Refining a nanobody against an NYN domain-containing protein

The target is an NYN domain-containing protein from Actinomycetota, and the chain used here may be one domain of it: MRRVRVYVDGFNLYHGMKAQFGRAFHWLDLEALGRTLLRPGQRLDLVRYFTARVREHDAGRRRQVTYLEALHAFCALVETQEGRFQQKTCRCFACQATWTTYEEKETDVNLAVALVEDAALDRFDIALIVSADSDLCPAIRAVRRIRPGSKIIAIFPPKRHSDELKRTADAVYWLGRDKLRQSQLPPEVITPSGIKLTRPSYWG
The binder is a nanobody, a single antibody domain of 116 residues, and the run begins from this sequence: QVQLQESGGGLVQPGGSLRLSCAASGDTSTILKMGWYRQSPGKQRELVATITLYGNTNHVYSVKGRFTISRENAKNAWYLQMNSLKPEDTGVYYCHARLPGPRFSWGQGTQVTVSS

The predicted pose of the binder on its target:
């Protein structure tokens, strides 16, 4: 059985789904999705989900926490890695007004490092990269140098693509409605500690 | 069904070490992920560490570098090596198995007390 690992660029996927399908498919079972992308003779070993913490006290943050907990409770093969936000104070030079913004940091770096590290440690035969971020191309080239026999497949989220990734990966696949629709978590997920997590009404 | 039995808890001084063991019996071929949770008095049970069927480990931040989960498939067992123990590590430690469905199996718990 060929070993498959899936590397998910969380925000790239989220925004792709939002752009084409609105909020319909965000309650996503990443393990089920990974299984729909396998061919005969392939085994799903791990899904690595790279995201960043949404700003505290935001309804979006509460939905993110609920989703991550439900994902971990329901899925056996999903690991999350969160990047950090850097708070930045911005200033208008014309009027001197100030405001606070949050900038995602380290998510793409974490994915790239994880991919190259896993290749160096002989942890997959095939990597599926769910992202259209061409900044990942150097990591793919590094994997090819380290493990020339491995296969790297770019999985483009809805309404997302990268010509550079298409040229750099060994193959590409575009995510469509059917795979996203069939890969949804149950509306309610019970955690190991007995807590009931419900799909946010905002996502449905 | 899968039955789980913990062992190796006890009383230890701060900075000490313990090794927890979990033995699984029954339909052990159905186990997809193995782990340890802990529960301090008055708190909810919280994750400590997991290891997947394929050997990937995850440790929560508060125990990284001090605790190590491992497994021994031939014995249907997994372990938690706990080093540099702190009073805040005190609690009941439960081994945990994730089954298809999803379903879960829990051990009865073993007490770990870190006190001088």
């Amino acid at each position: 059985m060929r070993r498959v690992r899936v590397y998910v660029d969380g925000f790239n996927l989220y925004h792709g789904m939002k752009a084409q399908f609105g909020r319909a498919f965000h309650w996503l079972d990443l393990e089920a999705l990974g299984r729909t992308l396998l061919r005969p003779g392939q085994r799903l070993d791990l899904v690595r989900y790279f995201t960043a913490r949404v700003r505290e006290h935001d309804a979006g943050r509460r939905r993110q926490v609920t989703y991550l907990e439900a994902l971990h409770a329901f899925c056996a093969l999903v690991e999350t890695q969160e990047g950090r936000f850097q708070q930045k104070t911005c200033r208008c030079f014309a009027c001197q007004a100030t405001w606070t913004t949050y900038e995602e940091k380290e998510t793409d770096v974490n994915l790239a490092v994880a991919l190259v590290e896993d290749a160096a440690l002989d942890r997959f035969d095939i990597a599926l990269i769910v992202s259209a971020d061409s900044d990942l191309c150097p990591a793919i080239r590094a994997v090819r140098r380290i493990r020339p026999g491995s296969k790297i497949i770019a999985i483009f989220p809805p309404k997302r693509h990268s010509d550079e990734l298409k040229r750099t990966a060994d193959a590409v696949y575009w995510l469509g409605r059917d795979k996203l629709r069939q890969s949804q978590l149950p509306p309610e997920v019970i955690t190991p500690s007995g807590i009931k997590l419900t799909r946010p009404s905002y996502w449905g | 069904q899968v039955q789980l039995q913990e062992s190796g808890g006890g009383l230890v001084q701060p900075g000490g070490s313990l090794r927890l063991s979990c033995a699984a019996s029954g339909d052990t071929s159905t186990i997809l992920k193995m782990g340890w949770y802990r529960q301090s008095p008055g708190k909810q049970r919280e994750l400590v560490a997991t290891i997947t069927l394929y050997g990937n480990t995850n440790h929560v931040y508060s125990v990284k570098g001090r605790f190590t989960i491992s497994r021994e498939n031939a014995k249907n067992a997994w372990y938690l090596q706990m080093n540099s123990l702190k009073p805040e590590d005190t609690g009941v430690y439960y081994c945990h198995a994730r089954l298809p469905g999803p379903r879960f199996s829990w051990g009865q718990g073993t007490q770990v007390t870190v006190s001088s």

Both chains are numbered sequentially as shown, so the nanobody positions do not follow an antibody numbering scheme. The structures, contacts and binding outcomes described here all come from computation, not from experiment.

The site on the target mixes charge and grease. Strands supply Arg5, Arg43, Leu44, Leu46, Arg48, Glu79, Ile190 and Thr191, a helix supplies His72, Ala73 and Phe74, and loops add Asp45, Cys75, Ala76, Leu77, Arg123 and Pro192. In the starting model, the binder's CDR1 residues Leu32 and Lys33 rest on target Ala76. In CDR2, Tyr54 covers Arg43, Asp45 and Leu77, while Asn56 reaches Arg5 and Leu46. In CDR3, Arg98 hydrogen-bonds to the backbone of the 73 to 75 stretch and Pro102 meets Phe74. Binder residues Tyr37, His96, Phe104 and Trp106 gather around Pro192.

The first round makes one replacement in CDR2, asparagine 56 to glutamate. Asn56 hydrogen-bonds to the target's Arg5 and lies against Leu46. For binding to the target, this replacement is predicted to be detrimental, by a plain margin, and the parent sequence keeps its asparagine. The model gives no reliable placement for Glu56, so its contacts cannot be read and the cause stays open. A negative charge near arginine is not unreasonable in itself.

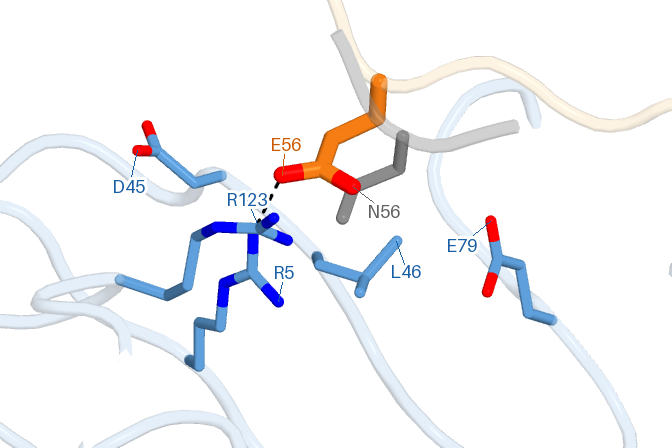
Asparagine 56 to glutamate, with target residues Arg5, Asp45, Leu46, Glu79 and Arg123; the old side chain is gray, the new one orange and the target blue. Each close-up shows one of several predicted models, with close polar atoms joined by dashes; the text counts only contacts that most of the models share.

The next round changes the same residue, asparagine 56 to aspartate, again starting from contacts with Arg5 and Leu46. For binding to the target, the replacement is predicted to be strongly beneficial, and Asp56 enters the parent sequence. The new side chain forms salt bridges with Arg5, Arg48 and Arg123 and still touches Leu46. The likely reason is charge: a neutral side chain gives way to a negative one among three positive ones.

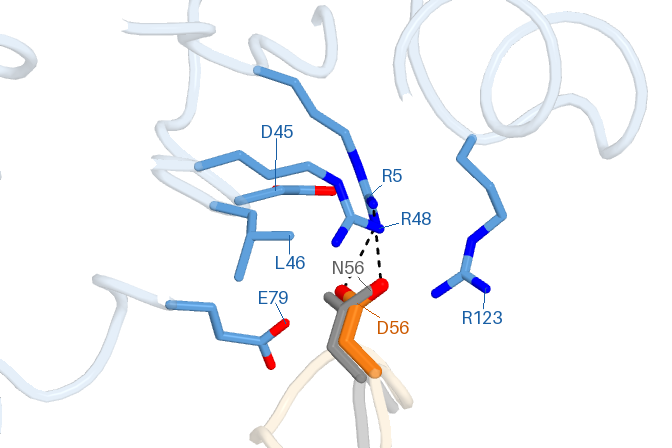
Asparagine 56 to aspartate, with target residues Arg5, Asp45, Leu46, Arg48, Glu79 and Arg123.

Three replacements now arrive together: tyrosine 54 to arginine and glycine 55 to proline in CDR2, and phenylalanine 104 to leucine in CDR3. Tyr54 covers Arg43, Asp45 and Leu77 and hydrogen-bonds to Arg123 through its own backbone; Gly55 only grazes Arg123; Phe104 lies on Pro192. The predicted outcome of the set is a large loss of binding to the target, and none of it is kept. No dependable contacts can be read for the new residues. Arginine 54 would put positive charge near Arg43 and Arg123, which may contribute, but the three effects cannot be separated.

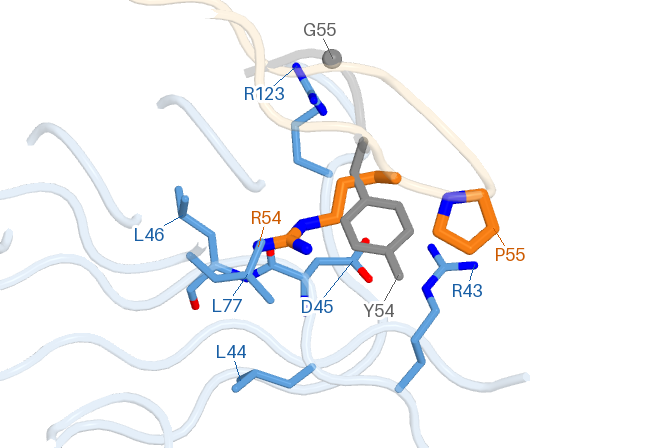
Tyrosine 54 to arginine and glycine 55 to proline, laid onto the earlier design's pose, with target residues Arg43, Leu44, Asp45, Leu46, Leu77 and Arg123.

Another triple follows: leucine 53 to isoleucine in CDR2, with histidine 96 to tyrosine and phenylalanine 104 to histidine in CDR3. Leu53 has no steady contact with the target, His96 just reaches Pro192, and Phe104 lies firmly on that proline. The combined change is predicted to help binding, by a plain margin, and all three residues join the parent sequence. Tyr96 now covers Pro192, while His104 touches it only lightly. Elsewhere, Lys33 gains a hydrogen bond to the backbone of Ala76, Arg98 gains one to the backbone of His72, and Thr52 meets Leu77. An aromatic ring against proline is a sensible pairing, though the gain belongs to the set and not to any one member.

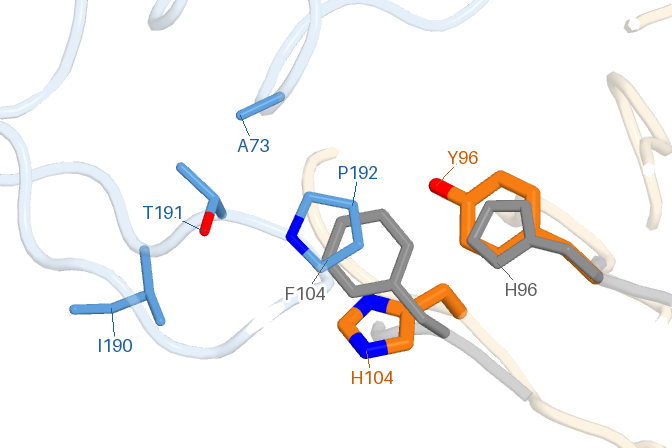
Phenylalanine 104 to histidine and histidine 96 to tyrosine, with target residues Ala73, Ile190, Thr191 and Pro192.

The following round combines leucine 32 to phenylalanine in CDR1 with glycine 55 to asparagine and threonine 57 to serine in CDR2. Leu32 sits on Ala76, Gly55 grazes Arg123, and Thr57 comes only marginally near Glu79. For binding to the target, the trio is predicted to be severely detrimental, so the parent sequence is unchanged. The new residues have no trustworthy placement. The larger ring at position 32 may crowd Ala76, but this round cannot show which replacement matters.

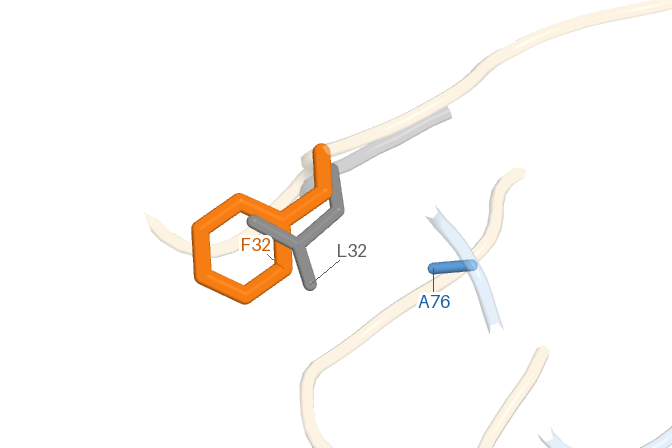
Leucine 32 to phenylalanine, with target residue Ala76.

Next comes a single CDR2 replacement, threonine 52 to arginine. Thr52 makes a modest contact with Leu77. For binding to the target, the replacement is predicted to be harmful, by a plain margin, and threonine stays. Arg52 does find partners: a salt bridge with Glu79 and hydrogen bonds to the backbone of Ala76 and Val78. Meanwhile, Lys33 loses its hydrogen bond to Ala76, Tyr54 loses Leu77, and Asp56 leaves Leu46 and comes near the like charge of Asp118. The new salt bridge probably does not repay what its neighbors give up.

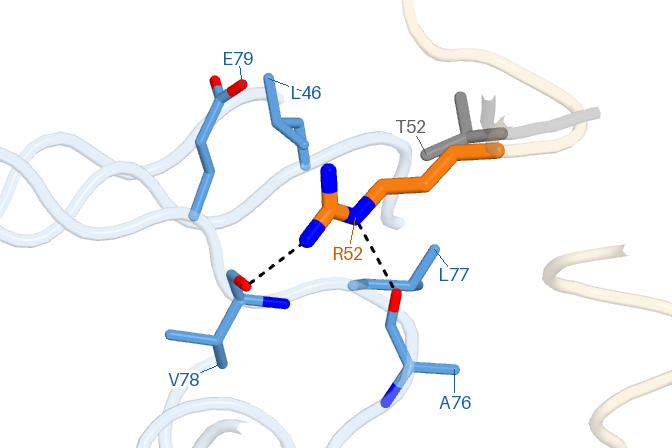
Threonine 52 to arginine, with target residues Leu46, Ala76, Leu77, Val78 and Glu79.

In CDR3, arginine 98 is replaced by glycine. Arg98 hydrogen-bonds to the backbone of His72, Ala73 and Phe74 and lies against Phe74 and Ala76. The predicted outcome is a loss of binding to the target, plain in size, and arginine remains. Gly98 has no steady contact. Lys33 shifts its hydrogen bond from the backbone of Ala76 to that of Cys75, and Tyr37 touches Pro192. Glycine has no side chain with which to replace the lost contacts, which probably accounts for the result.

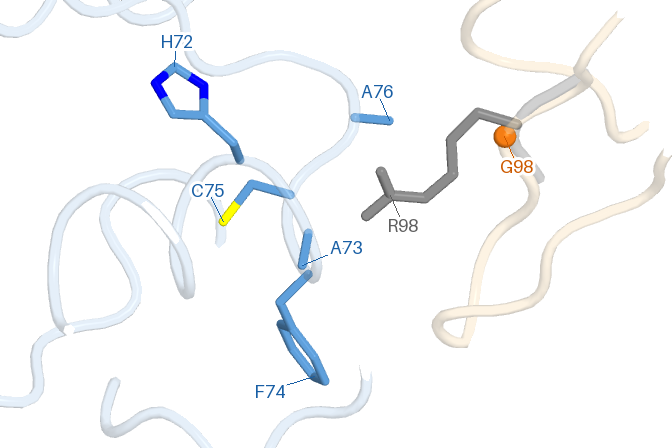
Arginine 98 to glycine, with target residues His72, Ala73, Phe74, Cys75 and Ala76.

The replacement of threonine 57 by histidine takes place at the edge of CDR2, where Thr57 has only a marginal approach to Glu79. The change is expected to be neutral for binding, and the parent sequence is kept. His57 makes no steady contact, so there is little here for the side chain to alter.

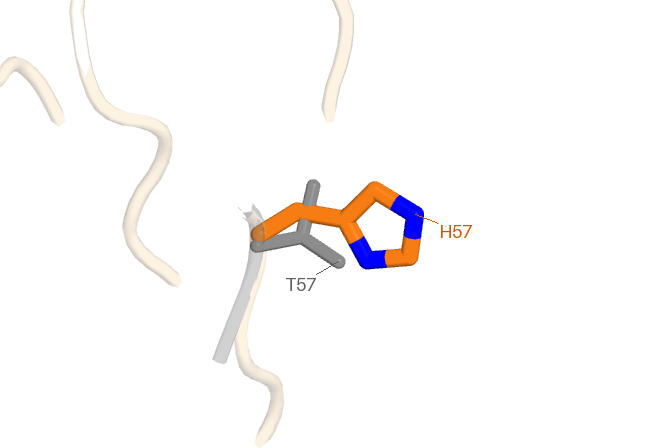
Threonine 57 to histidine; no target residue is close enough to be drawn.

Another round joins leucine 32 to phenylalanine in CDR1, threonine 52 to isoleucine in CDR2 and proline 102 to arginine in CDR3. The old residues touch Ala76, Leu77 and Phe74 respectively. For binding to the target, the combination is predicted to be highly detrimental, and it is dropped. Phe32 still meets Ala76, Arg102 still meets Phe74, and Ile52 spreads over Leu46, Leu77, Val78 and Glu79. Yet the whole pose shifts: Lys33 turns to His72 and the backbone of Cys75, Tyr54 leaves Arg43, and Asp56 loses its salt bridge with Arg5. That lost charge pairing is a plausible part of the cost, but no single replacement can be blamed.

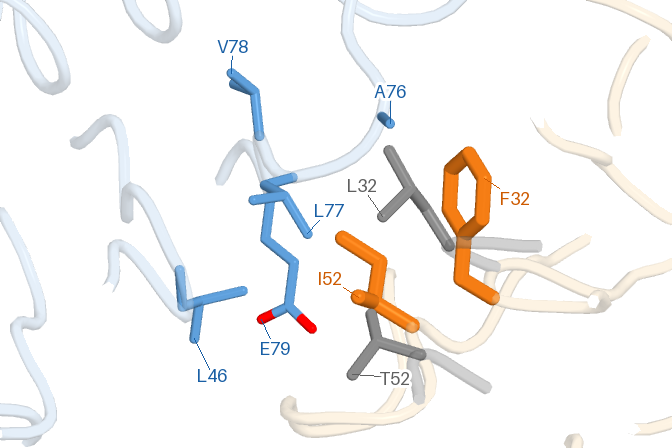
Threonine 52 to isoleucine and leucine 32 to phenylalanine, with target residues Leu46, Ala76, Leu77, Val78 and Glu79.

Position 57 returns with threonine 57 to glutamate, again beginning from a faint approach to Glu79. For binding to the target, the replacement is predicted to be inconsequential, and threonine stays. Glu57 makes no steady contact, so even a negative charge appears to matter little here.

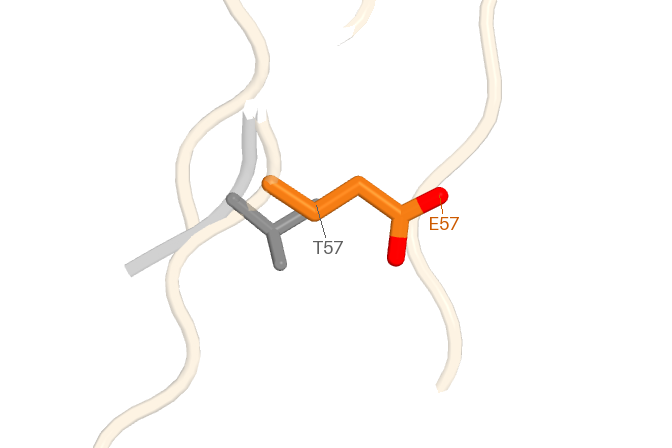
Threonine 57 to glutamate; no target residue is close enough to be drawn.

Tyrosine 54 is then replaced by glutamine. The tyrosine covers Arg43, Asp45 and Leu77. The predicted outcome is a large loss of binding to the target, and tyrosine remains. Gln54 keeps only the backbone hydrogen bond to Arg123. Thr52 loses Leu77, Asp56 loses Leu46 and nears Asp118, and a new salt bridge between Lys33 and Glu79 does not rescue the design. Glutamine lacks the broad aromatic face of tyrosine, a likely reason for the loss.

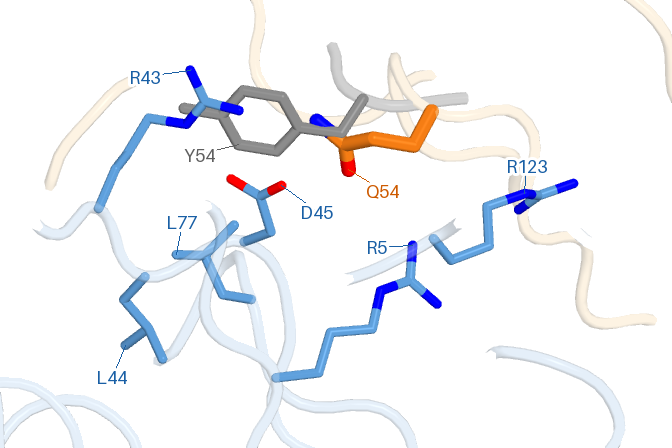
Tyrosine 54 to glutamine, with target residues Arg5, Arg43, Leu44, Asp45, Leu77 and Arg123.

Now aspartate 56 is changed to glutamate. Asp56 holds salt bridges with Arg5, Arg48 and Arg123 and touches Leu46. The change is expected to hurt binding badly, and aspartate is retained. Glu56 keeps all of those contacts, but its charge now lies close to the target's Glu79. Repulsion between the two negative groups, brought on by the longer side chain, is a reasonable inference.

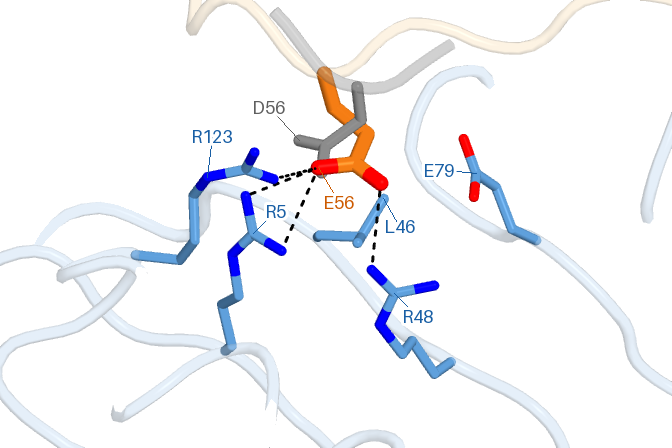
Aspartate 56 to glutamate, with target residues Arg5, Leu46, Arg48, Glu79 and Arg123.

In CDR1, lysine 33 becomes phenylalanine. Lys33 rests on Ala76 and hydrogen-bonds to its backbone. For binding to the target, this replacement is predicted to be strongly detrimental, and lysine stays. Phe33 has no reliable placement, but its side chain cannot form the lysine's hydrogen bond, which may explain some of the loss.

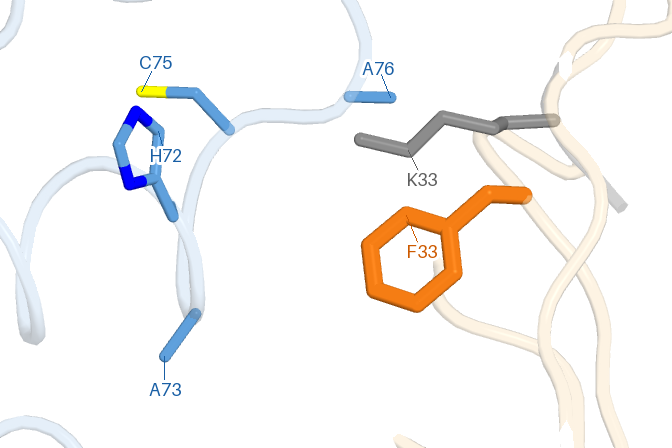
Lysine 33 to phenylalanine, with target residues His72, Ala73, Cys75 and Ala76.

Position 98 comes up again with arginine 98 to glutamine. The arginine hydrogen-bonds to the backbone of His72, Ala73 and Phe74 and touches Phe74 and Ala76. For binding to the target, the replacement is predicted to be beneficial, by a plain margin, and Gln98 enters the parent sequence. It keeps the hydrogen bond to the backbone of Ala73 and the contact with Ala76, while Lys33 loses its hydrogen bond to Ala76. With fewer contacts than before, the modelled interface does not explain the improvement.

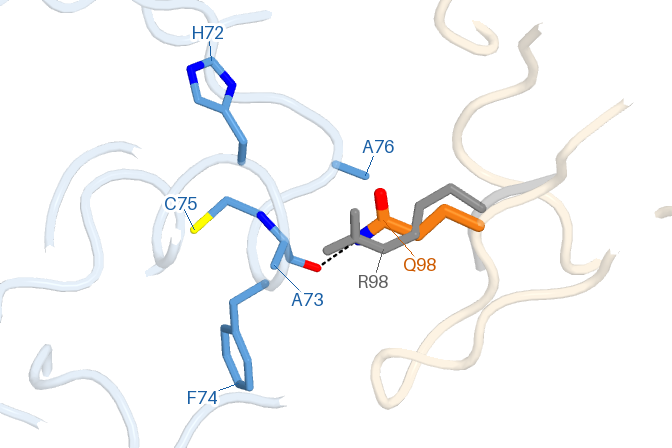
Arginine 98 to glutamine, with target residues His72, Ala73, Phe74, Cys75 and Ala76.

Aspartate 56 is next replaced by isoleucine. In the current parent sequence, Asp56 pairs with Arg5 and Arg123 and touches Leu46. The predicted outcome is a large loss of binding to the target, so aspartate stays. Ile56 keeps Leu46 but has no charge to offer the arginines, and Tyr54 loses its backbone hydrogen bond to Arg123. The missing negative charge is the likely cause.

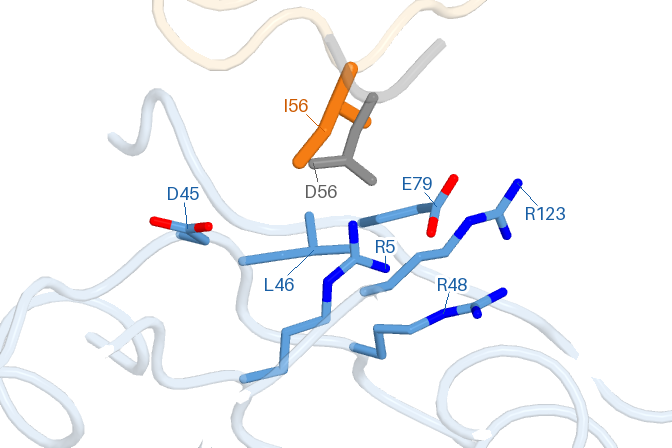
Aspartate 56 to isoleucine, with target residues Arg5, Asp45, Leu46, Arg48, Glu79 and Arg123.

That was the last round. The best design overall is the parent sequence that took in Gln98, and it carries Ile53, Asp56, Tyr96, Gln98 and His104 in place of the starting residues. It is predicted to bind far better than the start: QVQLQESGGGLVQPGGSLRLSCAASGDTSTILKMGWYRQSPGKQRELVATITIYGDTNHVYSVKGRFTISRENAKNAWYLQMNSLKPEDTGVYYCYAQLPGPRHSWGQGTQVTVSS

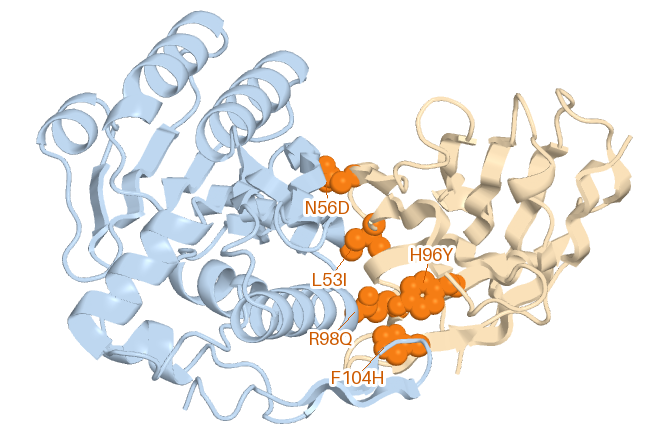
The whole final complex, with the target pale blue, the binder pale orange and the side chains that differ from the start shown as orange spheres.

What the predictions favor on this target is, above all, a short negative side chain facing Arg5 and Arg123. Aspartate 56 fills that role; asparagine lacks the charge, isoleucine keeps only the greasy contact, and glutamate fares poorly in both backgrounds, perhaps because of nearby Glu79. Beside it, position 54 favors tyrosine, whose ring covers Arg43, Asp45 and Leu77; glutamine alone is costly there, and arginine fails in company. Position 33 favors lysine over phenylalanine against Ala76. Position 98 favors a polar side chain that can reach the backbone of Ala73, with glutamine ahead of arginine for reasons the contacts leave unclear, and glycine is best avoided. At position 52, threonine is preferred to arginine, while isoleucine was seen only in a failing set. Pro192 accepts an aromatic cluster of Tyr37, Tyr96, His104 and Trp106, though the benefit of Tyr96 and His104 was never separated from that of Ile53. Leu32 and Pro102 are sensible to leave alone, since changes there appeared only within losing combinations. Position 57 tolerates histidine or glutamate and offers little leverage. The broader caution is that a new contact, even a salt bridge, is not predicted to help if it disturbs the aspartate and tyrosine at the center of CDR2.